User: The target is the ATP-dependent Clp protease adaptor ClpS, a bacterial protein.
Target sequence: MPTQTQTRPEHRLGTGQDQPWMVILFNDDHHTFDAVITQVQKATGCSPAEAFHITYTAHTHGQAVAYVGSWAECEQVASVLREIALHVELEVAS
Starting nanobody, numbered sequentially along its chain: QVQLVESGGGLVQAGGSLRLSCAASGSISSDYIMGWYRQAPGKQRELVAAITGGGIIYYADSVKGRFTLSRDNAKNTVYLQMNSLKPEDTAVYYCNVNMSERYWGQGTQVTVSS

Computed backbone of the complex, before any changes:
Amino acid sequence: MPTQTQTRPEHRLGTGQDQPWMVILFNDDHHTFDAVITQVQKATGCSPAEAFHITYTAHTHGQAVAYVGSWAECEQVASVLREIALHVELEVAS
Amino acid sequence: QVQLVESGGGLVQAGGSLRLSCAASGSISSDYIMGWYRQAPGKQRELVAAITGGGIIYYADSVKGRFTLSRDNAKNTVYLQMNSLKPEDTAVYYCNVNMSERYWGQGTQVTVSS
Repeated sequence: MPTQTQTRPEHRLGTGQDQPWMVILFNDDHHTFDAVITQVQKATGCSPAEAFHITYTAHTHGQAVAYVGSWAECEQVASVLREIALHVELEVAS
Repeated sequence: QVQLVESGGGLVQAGGSLRLSCAASGSISSDYIMGWYRQAPGKQRELVAAITGGGIIYYADSVKGRFTLSRDNAKNTVYLQMNSLKPEDTAVYYCNVNMSERYWGQGTQVTVSS
């Protein structure tokens, strides 16, 4: 899958200022729960409880929001998650 | 297929203790999340505590420090030691295993009287 280059928005919808971005983590059948939980903590710096919840949500609902922040923060989070080939996408928070 | 059998619920006075057990039988992989949910009348089912196959343990904030999850891998059994029980802990407690599929136990009632 080619690296998706998203142009940083020049204006944020509804505010006129920066709008938060999201990193969406998708479920897959190729990683253990432990591997995903560990990598989510590494990527986001969240607590073990938060990483567990994110991983569990992706498993039960097909996807979960792993991180909310600036575009630059989300790109870094996504880069770390992709180190073990987790499927992630960046989306503008509505 | 996996079958889950809970035991250890009952009636206890506030400040007391109970120990729940959940024995899993069938095809148990090393990649799982196993633990306990609870549901009080009129409320949504909530995750209480869980352990992964690799040993990562989660506790809900409302029970942290009072409840202890442990497991016996030889018996494919998890235990929830519930100490310092409060009336707010009154619920049906369900064992759950997530692997490729999700499995639920029948539930065991825990009632904490004031």
The structures and every effect on binding discussed here are computed, not measured in an experiment. The first mutant combines G54N in CDR2 with R102K in CDR3. G54 makes a backbone hydrogen bond to the target's D34, while R102 hydrogen-bonds to Y56 and packs against T60. What happens?

Advisor: Computed binding goes down sharply, so the starting design remains the incumbent. N54 keeps the backbone hydrogen bond and also packs on D34, but K102 finds no steady partner. The pose shifts, and the binder's D31 loses its hydrogen bond to the backbone of F33. Lysine keeps arginine's charge but not its shape, which may be why Y56 and T60 are lost.

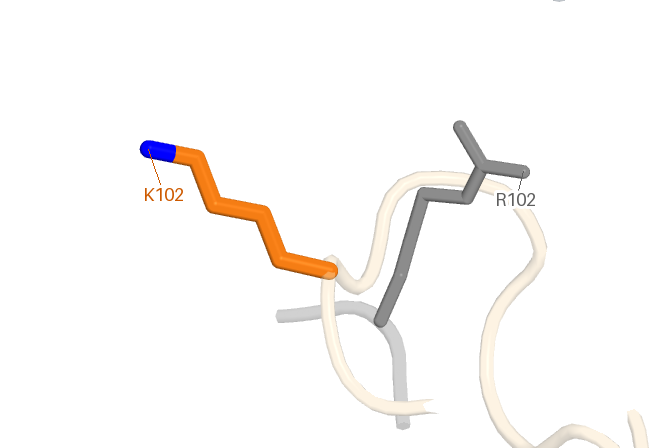
Close-up of R102K, old side chain gray and new one orange; target residues would be blue, but none is close enough to be drawn. Each close-up shows one of several predicted models, with close polar atoms joined by dashes; the text follows the consensus of the predictions, so the two can differ.

User: Next is D31Y in CDR1 with T52P in CDR2. D31 packs on the target's T32, hydrogen-bonds to the backbone of F33 and sits close to D34, a like charge. T52 hydrogen-bonds to D34 and packs on it.

Advisor: The modelled interface deteriorates badly, and the incumbent stays. The prediction settles on no reliable pose, so the new contacts can't be read. One plausible factor is that proline's side chain has no polar group to replace threonine's hydrogen bond to D34.

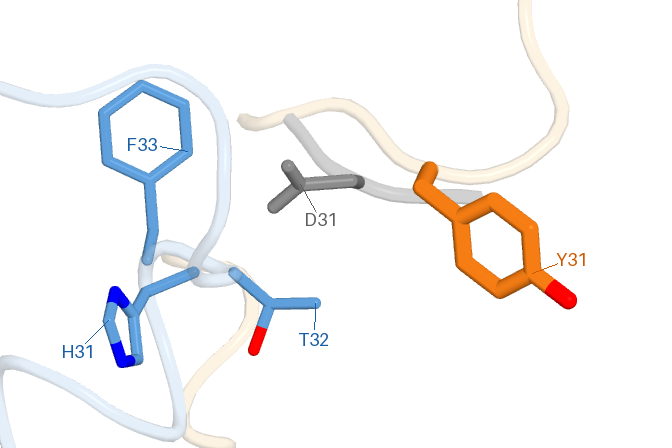
D31Y laid onto the earlier design's pose, near the target's H31, T32 and F33.

User: Now two CDR2 mutations, G54H and Y58M. G54 offers D34 its backbone hydrogen bond, and Y58 packs on the target's A49 and F52.

Advisor: A large drop again in computed binding; nothing is carried forward. No dependable pose emerges for either new residue. Histidine puts a bulky side chain where glycine has none, which may crowd the contact with D34, though Y58M could equally be responsible.

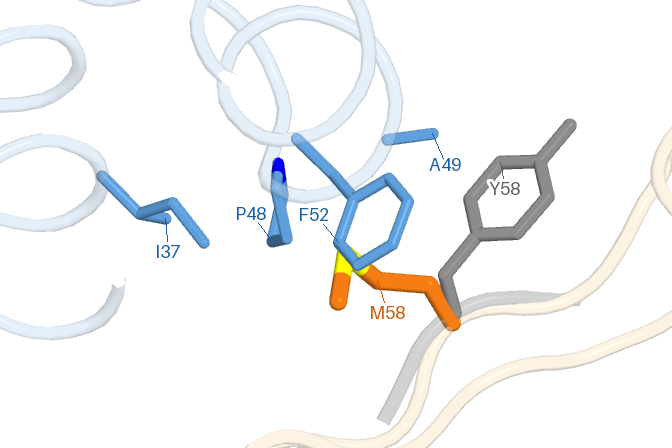
Y58M laid onto the earlier design's pose, near the target's I37, P48, A49 and F52.

User: What about G53K in CDR2 with N98F in CDR3? G53 only grazes D34, and N98 packs on the target's Y56 and H59.

Advisor: The modelled interface deteriorates, though less drastically, and the incumbent is kept. K53 still only grazes D34. F98 covers Y56 and H59 and reaches T60, while R102 loses its own packing on T60. The contacts don't really explain the decline, since the larger aromatic ring touches more than asparagine did.

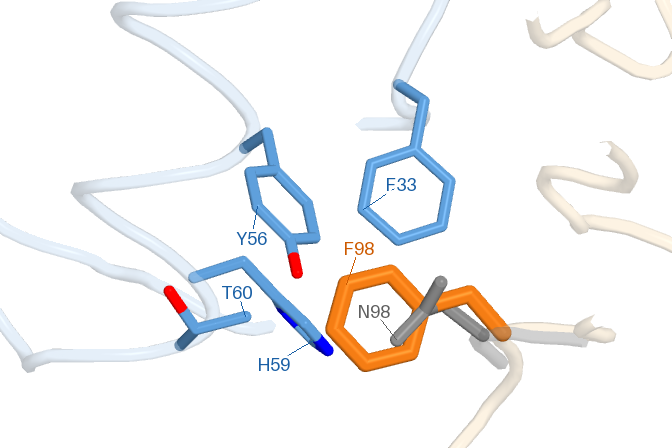
Close-up of N98F with the target's F33, Y56, H59 and T60.

User: D31Y returns, this time with Y58F. D31 still has its F33 backbone hydrogen bond and its packing on T32; Y58 still lies on A49 and F52.

Advisor: Computed binding falls a long way, and the incumbent holds. Once more there is no trustworthy pose. D31Y is common to two sharply weakened mutants, which hints that a large aromatic side chain suits position 31 poorly, but each had a second mutation too.

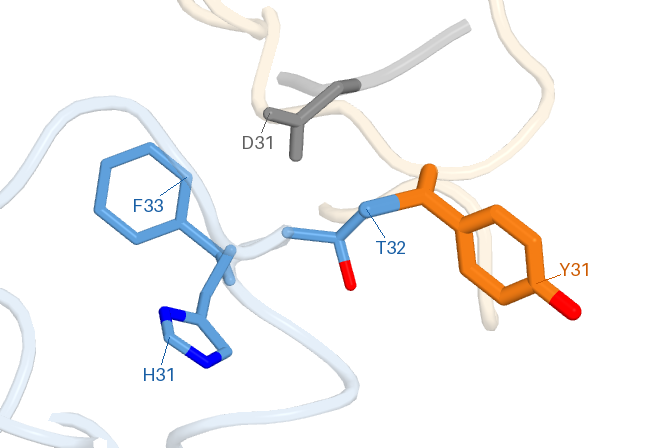
Close-up of D31Y with the target's H31, T32 and F33.

User: The next mutant pairs Y58V with N98D. The tyrosine packs on A49 and F52, the asparagine on Y56 and H59.

Advisor: The modelled interface improves, so V58 and D98 both enter the incumbent. V58 keeps F52 but lets go of A49. D98 still packs on Y56 and now hydrogen-bonds to it, while R102 loses T60. That new polar link may help, but the pair was tested together, so neither mutation can claim the gain.

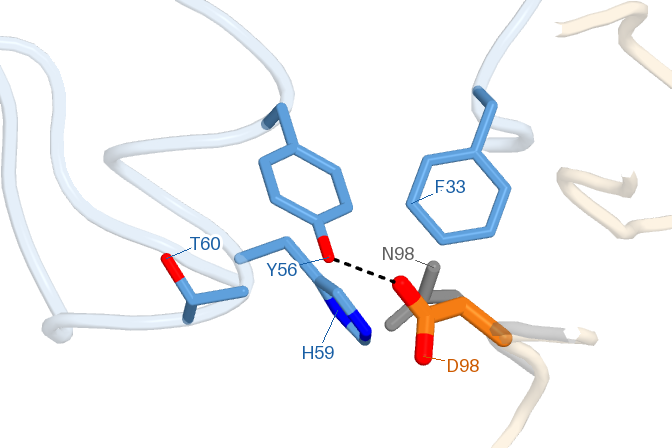
Close-up of N98D with the target's F33, Y56, H59 and T60.

User: From that incumbent, D31N and D98A remove two negative charges. D31 packs on T32 and F33 and hydrogen-bonds to the F33 backbone, still near D34. D98 has its hydrogen bond to Y56.

Advisor: Computed binding goes up, and N31 and A98 are carried forward. N31 keeps all of D31's favorable contacts without placing a negative charge beside D34, a likely advantage. A98 only grazes F33, Y56 and H59, but the binder's N96 now hydrogen-bonds to Y56, Y37 packs there, and V58 regains A49. R102 gives up its hydrogen bond to Y56.

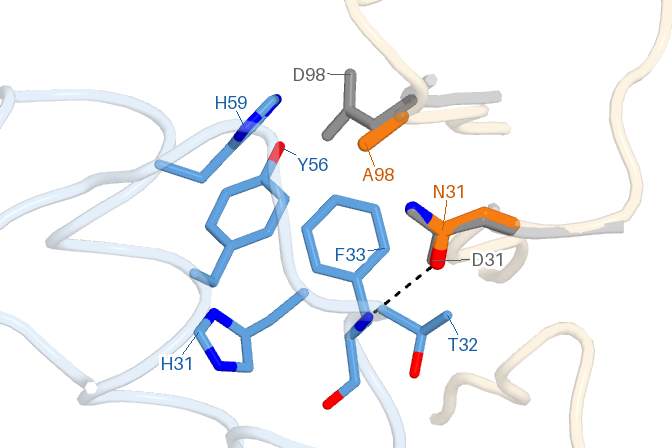
Close-up of D31N and D98A with the target's H31, T32, F33, Y56 and H59.

User: Then N31S in CDR1 and I56H in CDR2. N31 holds the F33 backbone and packs on T32 and F33; I56 packs on the target's D34 and I37.

Advisor: The modelled interface deteriorates severely, leaving the incumbent as it was. The model commits to no pose, so what S31 and H56 would touch is unknown. Histidine is more polar than isoleucine, and so probably a poorer match for I37.

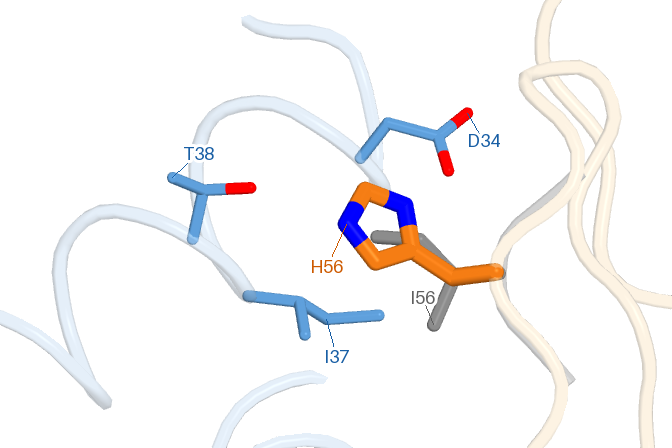
Close-up of I56H with the target's D34, I37 and T38.

User: Consider V58L with A98S. V58 now packs on P48, A49 and F52, while A98 merely skims F33, Y56 and H59.

Advisor: Computed binding goes down, and neither mutation is kept. L58 retains A49 and F52 but loses P48. S98 gains a hydrogen bond to Y56, just as N96 loses the one it had. The polar contact seems to have been swapped rather than added.

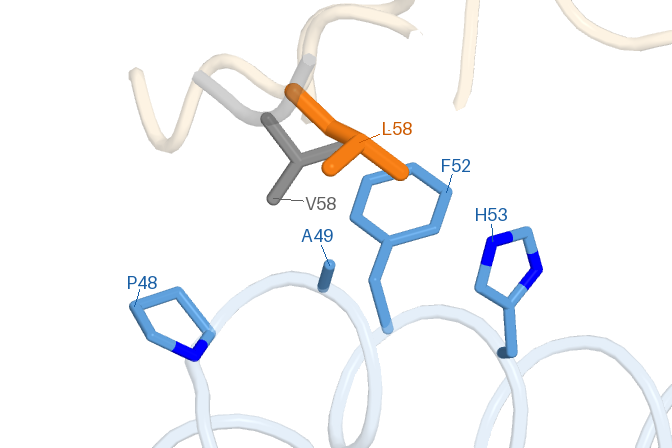
Close-up of V58L with the target's P48, A49, F52 and H53.

User: N31F and T52K come next. N31 provides the F33 backbone hydrogen bond, and T52 both hydrogen-bonds to D34 and packs on it.

Advisor: There is a steep loss in computed binding; the incumbent stands. The nanobody adopts a different pose, in which F31 has no steady contact and K52 packs on and hydrogen-bonds to Y67 and forms a salt bridge with E73. Lysine's positive charge may favor that acidic residue, away from the original site.

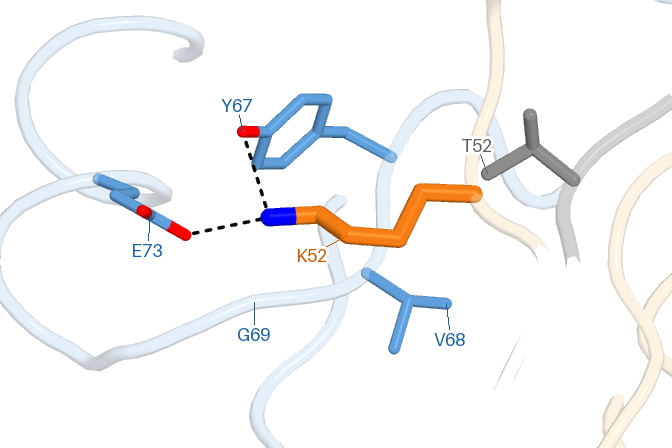
T52K with the old binder laid onto the new pose, near the target's Y67, V68, G69 and E73.

User: How about A50T and G54L, both in CDR2? A50 packs on F52, and G54 supplies the backbone hydrogen bond to D34.

Advisor: The modelled interface worsens greatly, with no change of incumbent. No confident arrangement is predicted. Both replacements are larger than the originals, so crowding against F52 or D34 is a reasonable suspicion, not something the model shows.

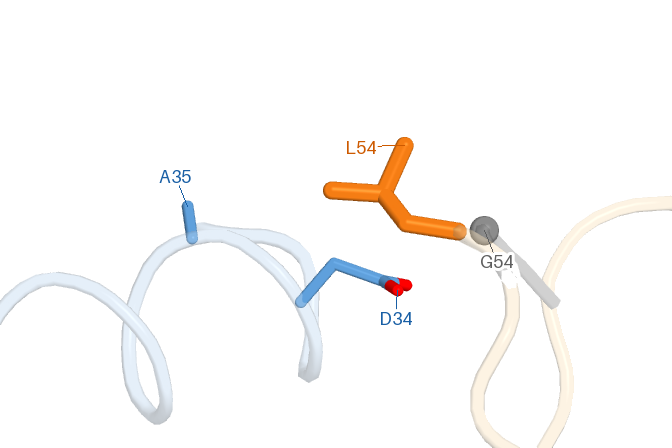
G54L laid onto the earlier design's pose, near the target's D34 and A35.

User: G54D with V58I? The glycine's backbone holds D34, and V58 packs on P48, A49 and F52.

Advisor: Computed binding drops heavily, and the incumbent is unchanged. The pose is again unresolved. D54 would bring a negative charge up to the target's negative D34, so repulsion is a likely contributor; V58I is a much milder change, though not cleared of blame.

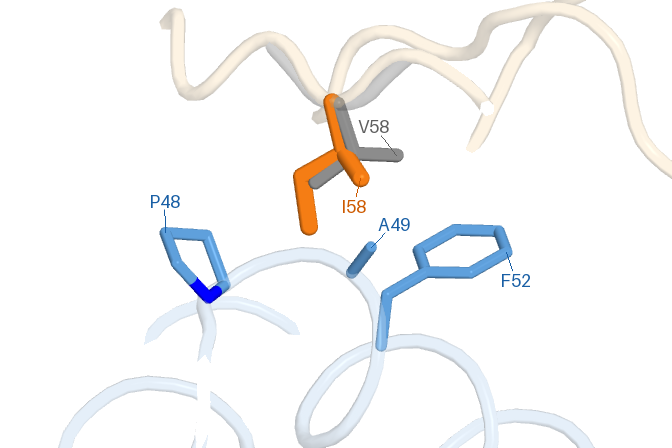
V58I laid onto the earlier design's pose, near the target's P48, A49 and F52.

User: Two peripheral tyrosines change next: Y32T in CDR1 and Y59D in CDR2. Y32 lightly touches the target's F33, and Y59 lightly touches A49.

Advisor: The modelled interface deteriorates, to a moderate degree, and both tyrosines stay. The binder's new T32 still brushes F33, but D59 has no steady contact. R102 now packs on Y56 while Y37 stops doing so. Charged aspartate is probably a poor neighbor for nonpolar A49.

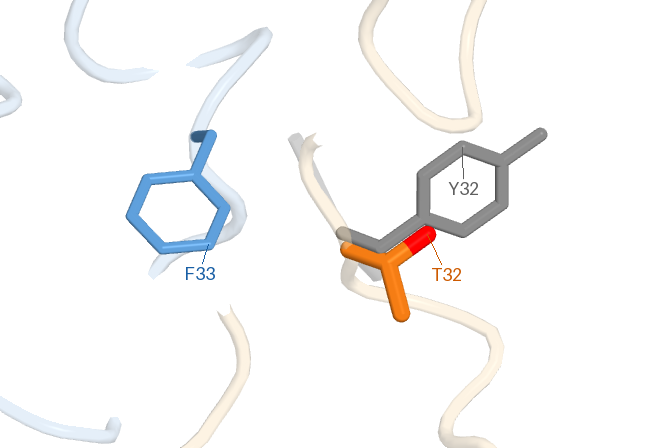
Close-up of Y32T with the target's F33.

User: What do I33F in CDR1 and G54R in CDR2 do? The binder's I33 packs on the target's F33 and F52, and G54 makes its usual backbone bond to D34.

Advisor: Another large fall in computed binding, so the incumbent remains. No reliable pose is found. R54 has a charge opposite to D34's, yet that evidently doesn't rescue the pair; the added bulk at both positions may matter more.

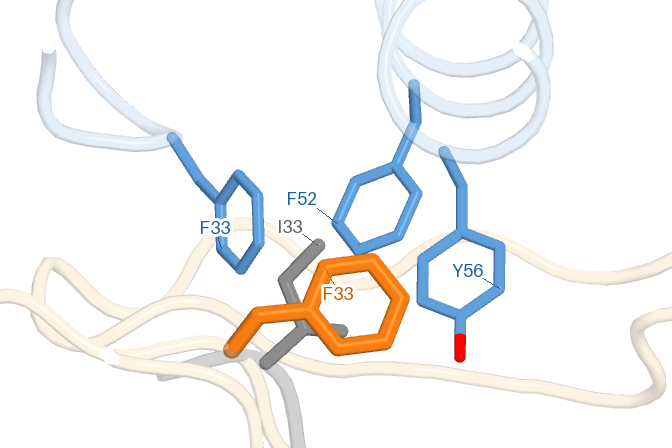
Close-up of I33F with the target's F33, F52 and Y56.

User: And N31E with G55D? N31 hydrogen-bonds to the F33 backbone and packs on T32 and F33. G55 scarcely meets D34.

Advisor: The modelled interface deteriorates markedly, and the mutant is dropped. Its pose can't be trusted, so no new contacts can be described. Both mutations add negative charge near D34, making repulsion the simplest explanation.

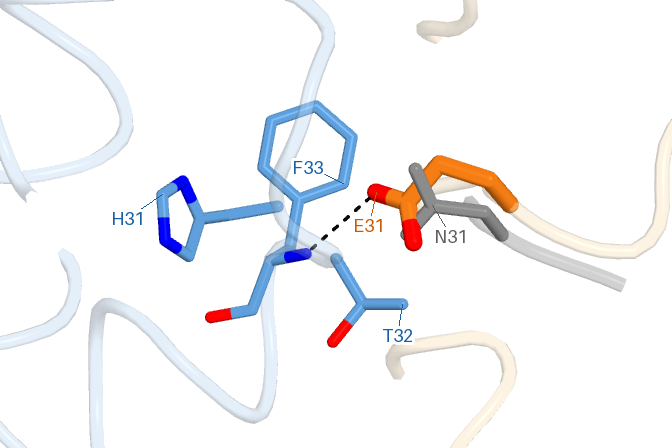
Close-up of N31E with the target's H31, T32 and F33.

User: N31Q is a gentler change, joined here by G54L. The old residues hold the F33 backbone and D34 respectively.

Advisor: Computed binding still goes down by a wide margin; the incumbent persists. No settled pose appears. Glutamine keeps asparagine's polar group but is longer, which may misplace it. G54L was also part of an earlier failed pose, so the blame can't be assigned.

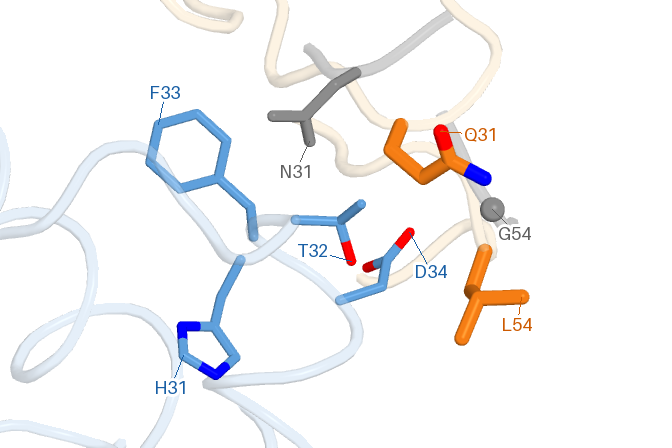
Close-up of N31Q and G54L with the target's H31, T32, F33 and D34.

User: Back to CDR3, with S100R and R102L. S100 barely reaches H59, while R102 packs on H59 and T60.

Advisor: The modelled interface improves, and R100 and L102 join the incumbent. R100 forms a salt bridge with the target's D29, an attraction between opposite charges that serine couldn't offer. L102 packs on Y56 and T60, giving up H59. The salt bridge is a plausible source of the gain, but the two mutations weren't separated.

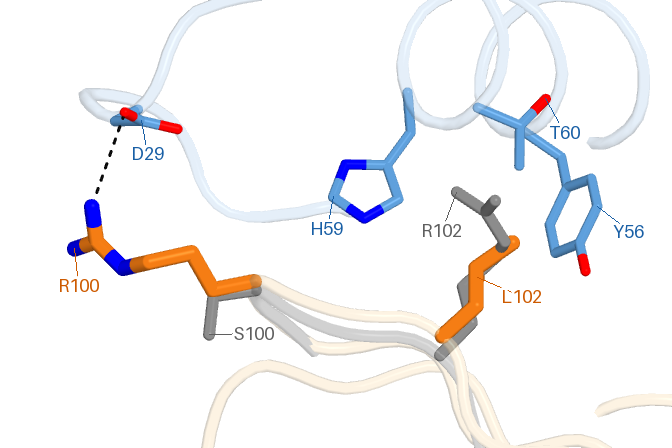
Close-up of S100R and R102L with the target's D29, Y56, H59 and T60.

User: The last mutant is T52S with A98D. T52 hydrogen-bonds to and packs on D34; A98 just grazes F33, Y56 and H59.

Advisor: Computed binding goes down, so neither is adopted. S52 keeps the hydrogen bond but not the packing, perhaps because serine is smaller. D98 packs on and hydrogen-bonds to both Y56 and H59, yet Y37 loses Y56, L47 loses F52, and I56 trades D34 for P48 and F52. The new contacts evidently don't make up for the rest.

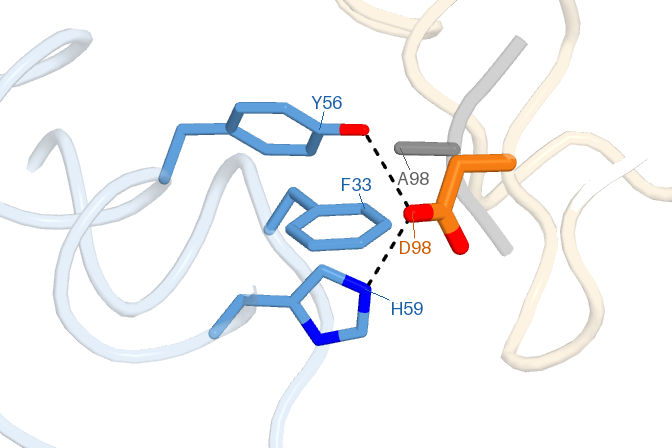
Close-up of A98D with the target's F33, Y56 and H59.

User: So which design finishes on top?

Advisor: The one carrying D31N, Y58V, N98A, S100R and R102L. Its computed binding is far better than the starting design's, and its pose is predicted with confidence.
Final nanobody: QVQLVESGGGLVQAGGSLRLSCAASGSISSNYIMGWYRQAPGKQRELVAAITGGGIIVYADSVKGRFTLSRDNAKNTVYLQMNSLKPEDTAVYYCNVAMRELYWGQGTQVTVSS

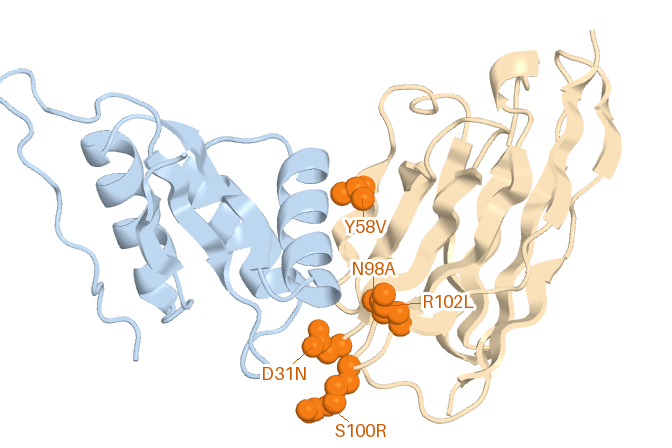
The whole final complex, target pale blue and binder pale orange, with the side chains that differ from the start as orange spheres.

User: What, then, does this target want from a binder?

Advisor: The predictions favor a nonpolar center with precise polar contacts around it. I33, L47, A50 and V58 pack around the target's F52, and I56 covers I37. Compact nonpolar side chains suit this area; V58 arrived in an improved pair, while mutants with M, F, L or I there all lost ground.

Around D34, keep G54 for its backbone hydrogen bond and T52 for its side-chain bond and packing. Every mutant that changed either one fared worse. At position 31, asparagine holds the F33 backbone without aspartate's charge; pairs containing Y, S, F, E or Q there all did much worse. Avoid extra negative charge near D34.

In CDR3, the favored set is small A98, N96 bonding to Y56, positive R100 facing D29, and nonpolar L102 against Y56 and T60. D98 was part of one improvement, so an acid there isn't ruled out, but alanine belongs to the better design. Since all mutations came in pairs, these are preferences for whole combinations more than proven roles for single residues.